# A Nanobody on an Acidic, Greasy Surface: Case Study of an SsgA-Family Regulator

The site considered here poses a mixed chemical problem. Hydrophobic target residues (W40, V61, L74, W112, V118, F119) lie among acidic ones (E27, D39, D60, D78, D111, E117). A binder must bury greasy side chains against the first group while offering positive charge or hydrogen bonds to the second, often from neighboring positions in one loop.

The target is an SsgA-family sporulation and cell division regulator from *Amycolatopsis*. The binder is a nanobody, a single antibody domain that reaches its target mainly through three loops, CDR1 to CDR3. Residues are numbered sequentially along each chain shown, not by an antibody scheme.

Target sequence: MTTIEFTVHVLVETGQAAVNGRYDAAEPYAISFGFPGADWAISRDMLAEALRDGQAGIGDVRVTARGDLITVGLSSPDGCGWVVFRRDDLAELVSRTFDTVRPGTEGDALDWSAAAEVFPGVSFR

Starting nanobody: QVQLQESGGGLVQAGGSLRLSCAVSGIAVSDTANYWYRQAPGKQRELVAIISVGGKTGYADSAKGRFTISRDNTKNTVYLQMDNLKPEDTAVYYCNALKRIIRYWGQGTQVTVSS

Backbone model:
Amino acid sequence: MTTIEFTVHVLVETGQAAVNGRYDAAEPYAISFGFPGADWAISRDMLAEALRDGQAGIGDVRVTARGDLITVGLSSPDGCGWVVFRRDDLAELVSRTFDTVRPGTEGDALDWSAAAEVFPGVSFR
Amino acid sequence: QVQLQESGGGLVQAGGSLRLSCAVSGIAVSDTANYWYRQAPGKQRELVAIISVGGKTGYADSAKGRFTISRDNTKNTVYLQMDNLKPEDTAVYYCNALKRIIRYWGQGTQVTVSS
């Protein structure tokens, strides 16, 4: 199984940060970002939609593109948070994940029927 | 504060069984998808099993038919039943809970399967 490890520079409420993350071909629908105190697992399809269409999201999760920036926000009764990425950084990362696990082949390593309930913006083919 | 604590690991003979437990505090497991990962020395961490918010399960090929993930919402605990264990199952096993986009990790429990 192939794993992509990466570092991206982001803006969060406490300022600029370098965030380590990874994409694991065994969990092909989401990209993990290691924030202090918690990891975020963000749907790659949701990020791709926002890059293409300028916005994406469902429920408490919203991704918006404005110029060179992509904002991922979480808003719920249990808490909220946001992170701002450079558009080019996310575009390159998403492209690398599609090169690693092609859309439509995500189920080859695991039965991912359960992932639709975890990542509601994820397309299964 | 969210905490996940694995237990139930140990040394077992090949062909034996173990049940791992992941006690969760700070969030309700009924609101989460739950994962078991494992990492053997010198290897990358691999996903073993998932149980969705709605209770649907998925397994890696190496675990299918031998391992069962389950969740007890009353005890706020996630389990991994491991049957017919093999030496290649030797690893540190980690539980994981995903609520929305936020993922929480346990500290891991060692499973050692002797031949």

All structures and outcomes here are computed; nothing was measured in the laboratory. Each variant is compared with the baseline, the best design so far, which at first is the starting nanobody.

## 1. A33M/Y35I

Both mutations fall in CDR1. In the baseline, the binder's A33 packs against the target's V118, and its Y35 lies against the target's E27. A33M lengthens a very small side chain; Y35I replaces an aromatic ring and its hydroxyl with a branched aliphatic chain.

With A33M/Y35I in place, predicted binding to the target is weaker than for the baseline, which is retained. The model settles on no reliable placement for either new side chain, so the contacts do not explain the result. One possibility is that methionine is too large for the space alanine occupies beside V118, but the two mutations are not separated.

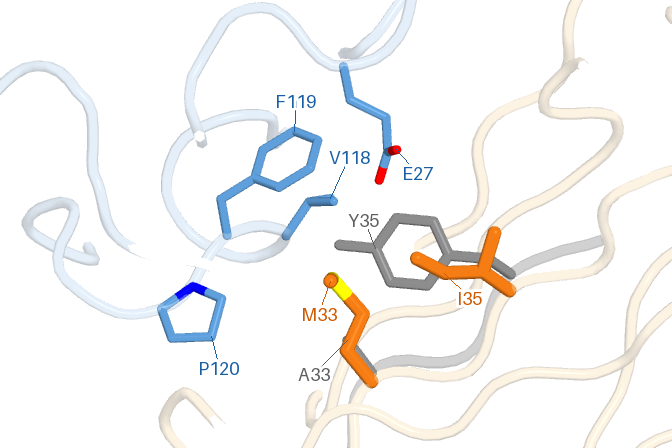
Close-up of A33M and Y35I with target residues E27, V118, F119 and P120; old side chains are gray, new ones orange and the target's residues blue. Dashes in these pictures mark polar contacts in a single prediction; the text goes by what most predictions agree on, which may be fewer bonds.

## 2. I102L/R103K

These neighbors sit in CDR3. The binder's I102 packs on the target's W40 and L74. R103 forms a salt bridge with the target's E27, packs on D39 and pairs with D39 backbone to backbone. I102L shifts a branch point within a hydrophobic side chain; R103K keeps the positive charge but changes the group that carries it.

One would expect the I102L/R103K variant to bind the target more weakly than the baseline, which stays unchanged. Neither replacement is placed with confidence. Lysine can form fewer hydrogen bonds than arginine, which may matter at this polar edge, though I102L could equally be responsible.

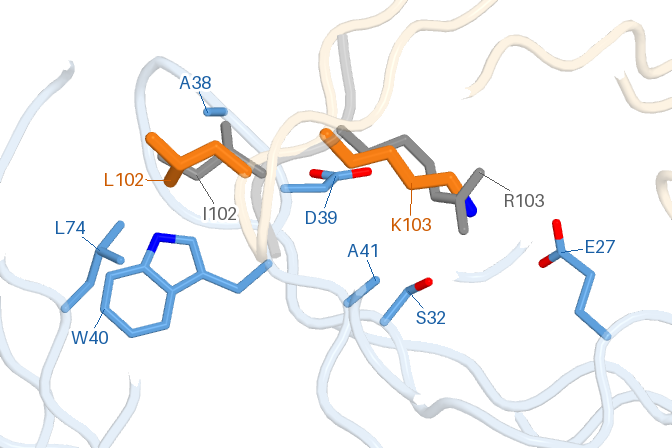
Close-up of R103K and I102L with target residues E27, S32, A38, D39, W40, A41 and L74.

## 3. R103T

Here R103 is changed alone. The baseline arginine bridges to the target's E27 and both packs on and pairs with D39. Threonine is shorter and uncharged.

The computed verdict on R103T is a much impaired binder, and the baseline stands. The model gives no dependable position for T103. Losing the positive charge opposite E27 is a likely cause, since threonine cannot form a salt bridge.

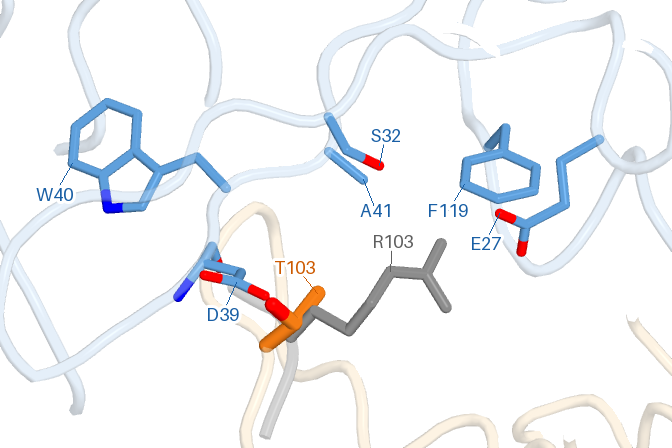
Close-up of R103T with target residues E27, S32, D39, W40, A41 and F119.

## 4. Y35L/G54T

The first mutation returns to CDR1, where Y35 packs on the target's E27; the second is in CDR2, where G54 uses its backbone to hydrogen-bond to the target's E117. Y35L introduces a flexible aliphatic side chain, and G54T gives a side chain to a residue that had none.

The model output for Y35L/G54T is improved binding to the target. Both mutations are carried forward into a new baseline.

L35 makes only slight contact with E27 and F119, whereas T54 hydrogen-bonds to E117 and packs on it. Elsewhere, the binder's I101 no longer packs on L74. The added contact with E117 plausibly helps, but the pair was tested together and the share of each is unknown.

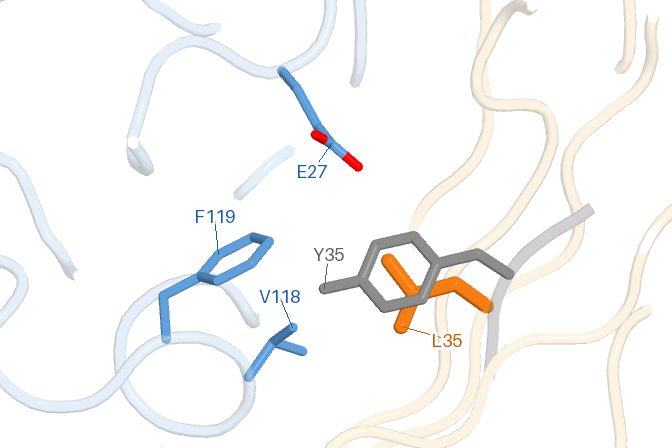
Close-up of Y35L with target residues E27, V118 and F119.

## 5. I50L/I101W

The binder's I50, in CDR2, packs on the target's W112. I101, in CDR3, packs on W40, A41 and V61 and pairs with A41 backbone to backbone. I50L is a change of shape at nearly constant size; I101W brings in a far larger aromatic side chain.

I50L/I101W is predicted to render the binder far less potent at binding the target, so neither mutation is kept. Both new side chains lack a trustworthy placement. Tryptophan's bulk may not fit where isoleucine sits among W40, A41 and V61, although I50L cannot be excluded as a contributor.

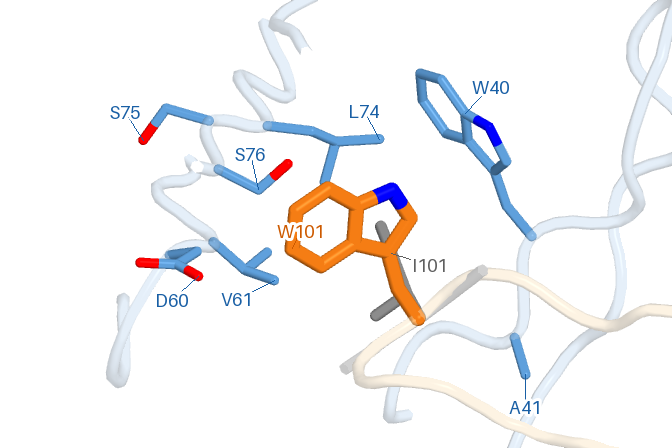
Close-up of I101W with target residues W40, A41, D60, V61, L74, S75 and S76.

## 6. L98V

L98 opens the stretch of CDR3 that meets the target, packing on V118 and F119. L98V keeps a hydrophobic side chain but shortens it.

According to the prediction, the L98V variant binds the target much worse than the baseline, which remains in place. No confident arrangement emerges for V98. With only this residue changed, the likely reading is that valine is too short to fill the space leucine occupies against V118 and F119.

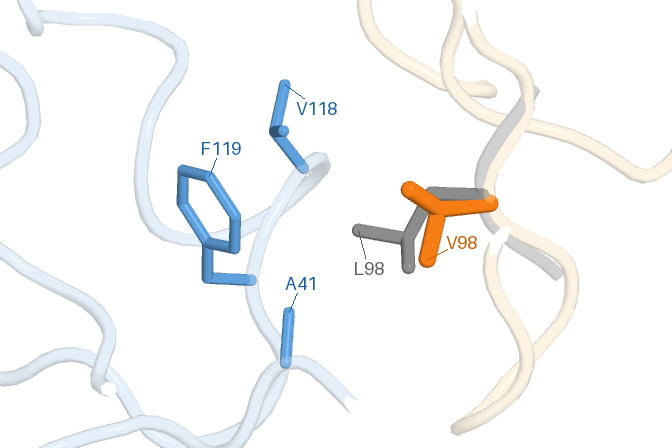
Close-up of L98V, the variant laid onto the earlier design's pose, with target residues A41, V118 and F119.

## 7. Y59V/R100S

Y59, in CDR2, only grazes the target's L110 and D111. R100, in CDR3, forms a salt bridge with the target's D60. Y59V removes an aromatic ring, and R100S exchanges a long charged side chain for a small polar one.

With Y59V/R100S in place, predicted binding is about the same as for the baseline, which is kept. V59 grazes the same two residues as before. S100 gives up the salt bridge for light contact with V61, L74 and P120, while the binder's I101 regains packing on L74. That regained hydrophobic contact may offset the lost ionic one.

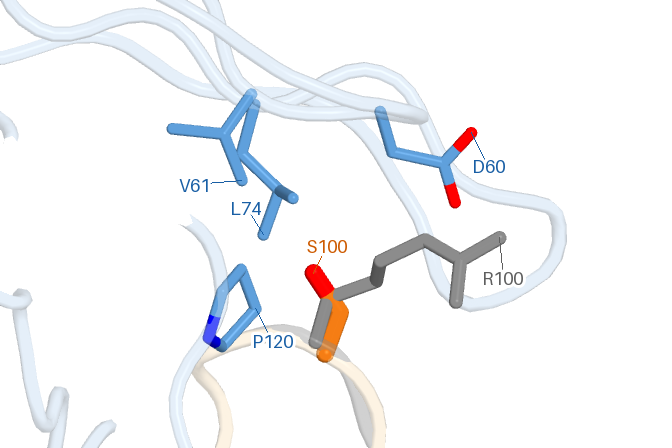
Close-up of R100S with target residues D60, V61, L74 and P120.

## 8. V53R/K56R

Both mutations place arginine in CDR2. V53 lightly touches the target's E117; K56 packs on A114 and E117 and forms a salt bridge with E117. V53R adds a positive charge, while K56R preserves one.

One would expect the V53R/K56R variant to bind the target about as tightly as the baseline, which therefore stays. R53 still makes only marginal contact with E117. R56 retains the packing and the salt bridge and adds hydrogen bonds to S113, including one to its backbone. The contacts do not show why these additions bring no predicted gain.

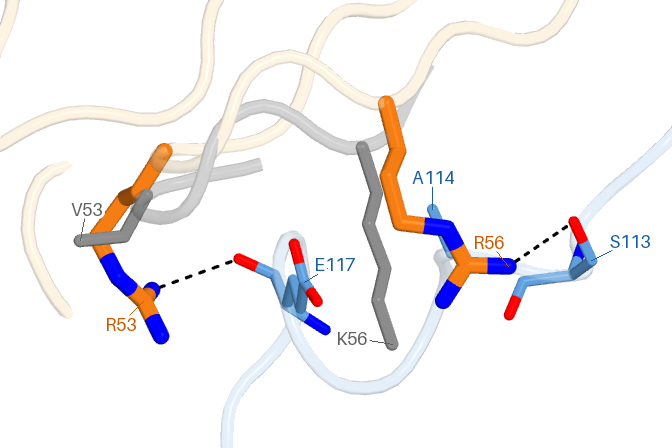
Close-up of K56R and V53R with target residues S113, A114 and E117.

## 9. I50V/V53K

Two CDR2 positions are revisited. I50 packs on the target's W112, and V53 lightly touches E117. I50V trims a hydrophobic side chain; V53K substitutes a long, positively charged one.

The entry for I50V/V53K reads, as a prediction, improved binder. Both mutations join the baseline.

V50 packs on W112 and also on V118, while K53 touches E117 as lightly as valine did. The extra hydrophobic contact from V50 may contribute, but the two effects are not isolated.

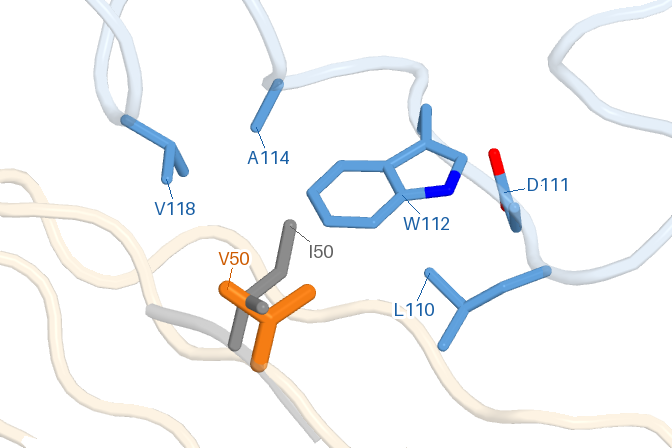
Close-up of I50V with target residues L110, D111, W112, A114 and V118.

## 10. S52T

S52, in CDR2, hydrogen-bonds to the target's E117 and packs on it. S52T keeps the hydroxyl and adds a single methyl group.

The model output for S52T is strongly impaired binding to the target, and serine stays. T52 has no well-defined predicted position. Because the hydroxyl is preserved, crowding by the extra methyl is the more likely problem.

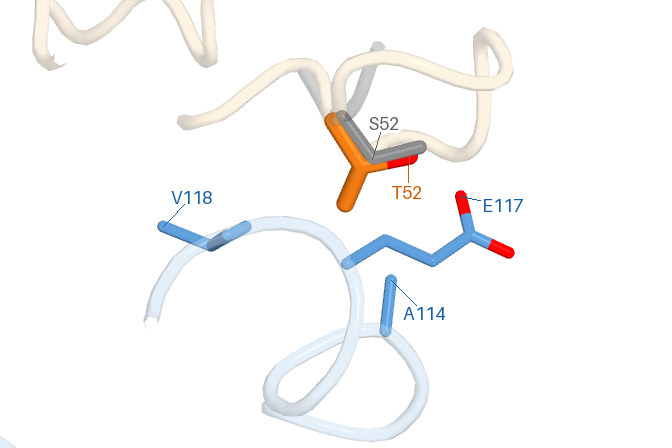
Close-up of S52T, the variant laid onto the earlier design's pose, with target residues A114, E117 and V118.

## 11. I102Y

In the current baseline, the binder's I102 packs on the target's L74. I102Y replaces this aliphatic residue with a larger aromatic one carrying a hydroxyl.

I102Y is predicted to render the binder less potent at binding the target, and isoleucine is retained. Y102 packs on both W40 and L74, so the listed contacts grow even as the prediction falls. They do not explain the loss; a cost in accommodating the larger ring is possible.

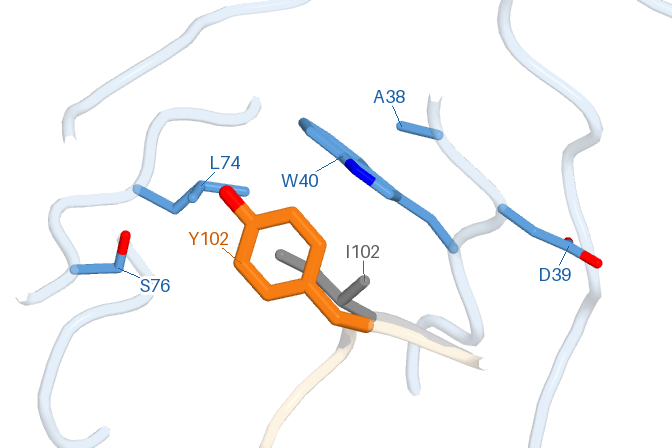
Close-up of I102Y with target residues A38, D39, W40, L74 and S76.

## 12. G58S

G58, near the end of CDR2, barely reaches the target's L110 and D111. G58S adds a small side chain with a hydroxyl group.

According to the prediction, the G58S variant binds the target better than the baseline. S58 is carried forward.

The serine side chain hydrogen-bonds to the backbone of D111 and packs on that residue. The binder's Y37 also gains packing on E27, while V50 loses its contact with V118. As the only mutation, G58S accounts for the predicted gain, most plausibly through the new polar contact with D111.

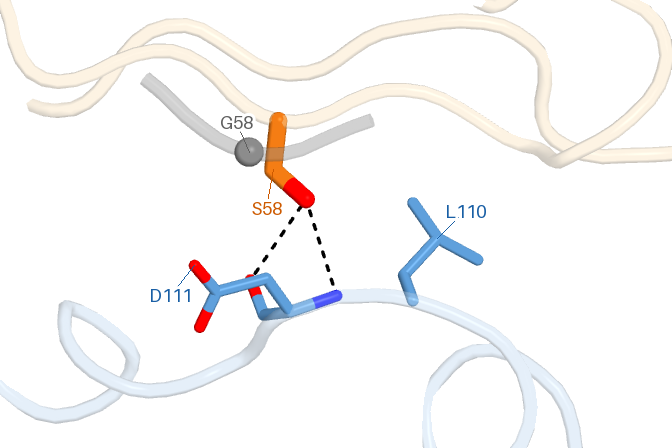
Close-up of G58S with target residues L110 and D111.

## 13. K56R/L98R

K56 packs on the target's A114 and bridges to E117; L98 packs on V118 and F119. K56R conserves charge, whereas L98R puts a charged side chain in place of a hydrophobic one.

With K56R/L98R in place, predicted binding is far weaker than for the baseline, which is unchanged. Neither arginine is confidently positioned. A charge set against V118 and F119 is a probable cause, though the pair does not prove it.

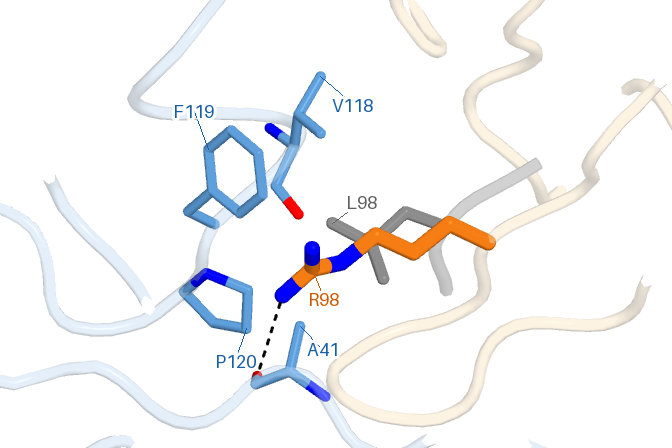
Close-up of L98R with target residues A41, V118, F119 and P120.

## 14. S52N/R103Y

S52 hydrogen-bonds to and packs on the target's E117. R103 now has a broad set of contacts: a salt bridge with E27, a hydrogen bond to S32, backbone pairing with D39, and packing on D39 and A41. S52N enlarges a polar side chain; R103Y trades charge for an aromatic ring.

One would expect the S52N/R103Y variant to bind the target much more weakly than the baseline, so both original residues stay. The model cannot place either replacement reliably. Tyrosine's lack of positive charge opposite E27 is one likely factor, with the effect of S52N unresolved.

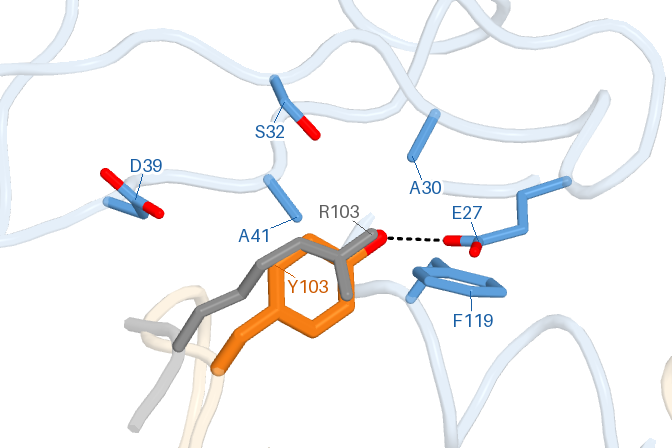
Close-up of R103Y with target residues E27, A30, S32, D39, A41 and F119.

## 15. I101M/R103Q

I101 packs on the target's W40, A41 and V61 and shares a backbone hydrogen bond with A41. R103 has the contacts just described. I101M swaps a branched hydrophobic side chain for a flexible one, and R103Q retains polarity without charge.

The predicted verdict on I101M/R103Q is a greatly impaired binder; the baseline holds. M101 keeps the backbone bond and packs on W40, I42, V61 and V72. Q103 keeps its backbone bond and packing but loses the salt bridge with E27 and the hydrogen bond to S32. Elsewhere, L47 gains packing on E27 and S58 loses its packing on D111. The lost ionic contact is a reasonable suspect, though I101M may also contribute.

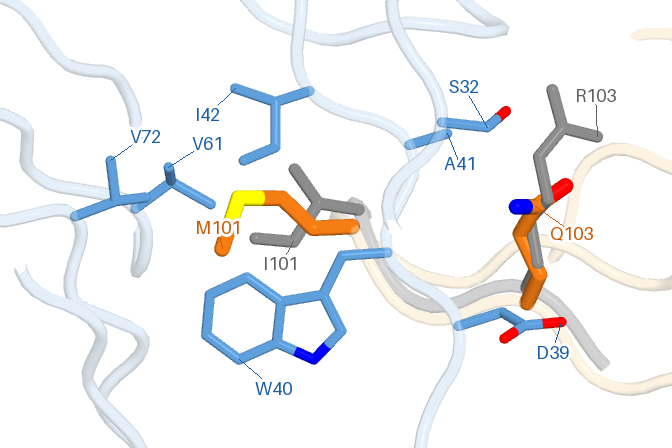
Close-up of I101M and R103Q with target residues S32, D39, W40, A41, I42, V61 and V72.

## 16. S58W/R103N

S58 hydrogen-bonds to the backbone of the target's D111 and packs on it, while R103 engages E27, S32, D39 and A41. S58W installs a very large aromatic side chain, and R103N a short, neutral, polar one.

The model output for S58W/R103N is severely impaired binding to the target, and neither mutation is adopted. Both side chains are left without a confident pose. Asparagine cannot replace arginine's charge opposite E27, which may account for part of the loss; the share due to S58W is unknown.

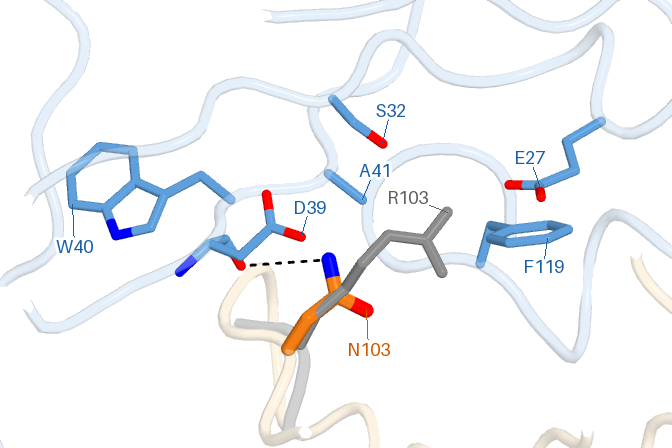
Close-up of R103N with target residues E27, S32, D39, W40, A41 and F119.

## The final design

The best design overall is the baseline that emerged from G58S. It carries Y35L, I50V, V53K, G54T and G58S, and is predicted to bind far better than the starting nanobody. Confidence in its modelled interface is moderate.

Final nanobody: QVQLQESGGGLVQAGGSLRLSCAVSGIAVSDTANLWYRQAPGKQRELVAVISKTGKTSYADSAKGRFTISRDNTKNTVYLQMDNLKPEDTAVYYCNALKRIIRYWGQGTQVTVSS

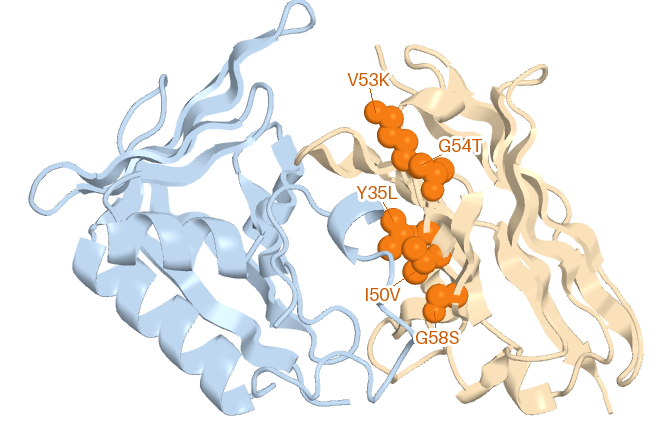
The whole final complex, with the target pale blue, the binder pale orange and the side chains that differ from the start shown as orange spheres.

## What this target wants from a binder

The predictions favor a hydrophobic CDR3 core flanked by well-placed polar and charged groups. At position 98, leucine is preferred against V118 and F119: valine alone is predicted to be much worse, and arginine fares badly in a pair. Isoleucine is favored at 101, near W40, A41 and V61, though both alternatives there were tested alongside other mutations. At 102, isoleucine is favored over tyrosine; the evidence against leucine is confounded.

Arginine at 103 is the clearest charged requirement, facing E27, S32 and D39. Threonine alone is predicted to be far worse, and every other replacement accompanies a decline, including lysine, which keeps the charge. By contrast, the salt bridge from R100 to D60 appears dispensable in the one pair that removes it.

In CDR2, the predictions favor small, polar side chains at precise points: serine at 52 beside E117, where even one added methyl is costly, and serine at 58 beside D111. Threonine at 54 and valine at 50 belong to favorable pairs, as do leucine at 35 and lysine at 53, so their separate worth remains open. A positive charge at 56 suits E117, but arginine shows no clear advantage over lysine.

What to avoid, on these predictions, is shortening L98, neutralizing R103, or adding bulk at S52. More contacts alone are no guide, as I102Y shows. Some features remain untested, among them the salt bridge from K99 to D78 and the proximity of the binder's R45 to the target's R22, where like charges should repel.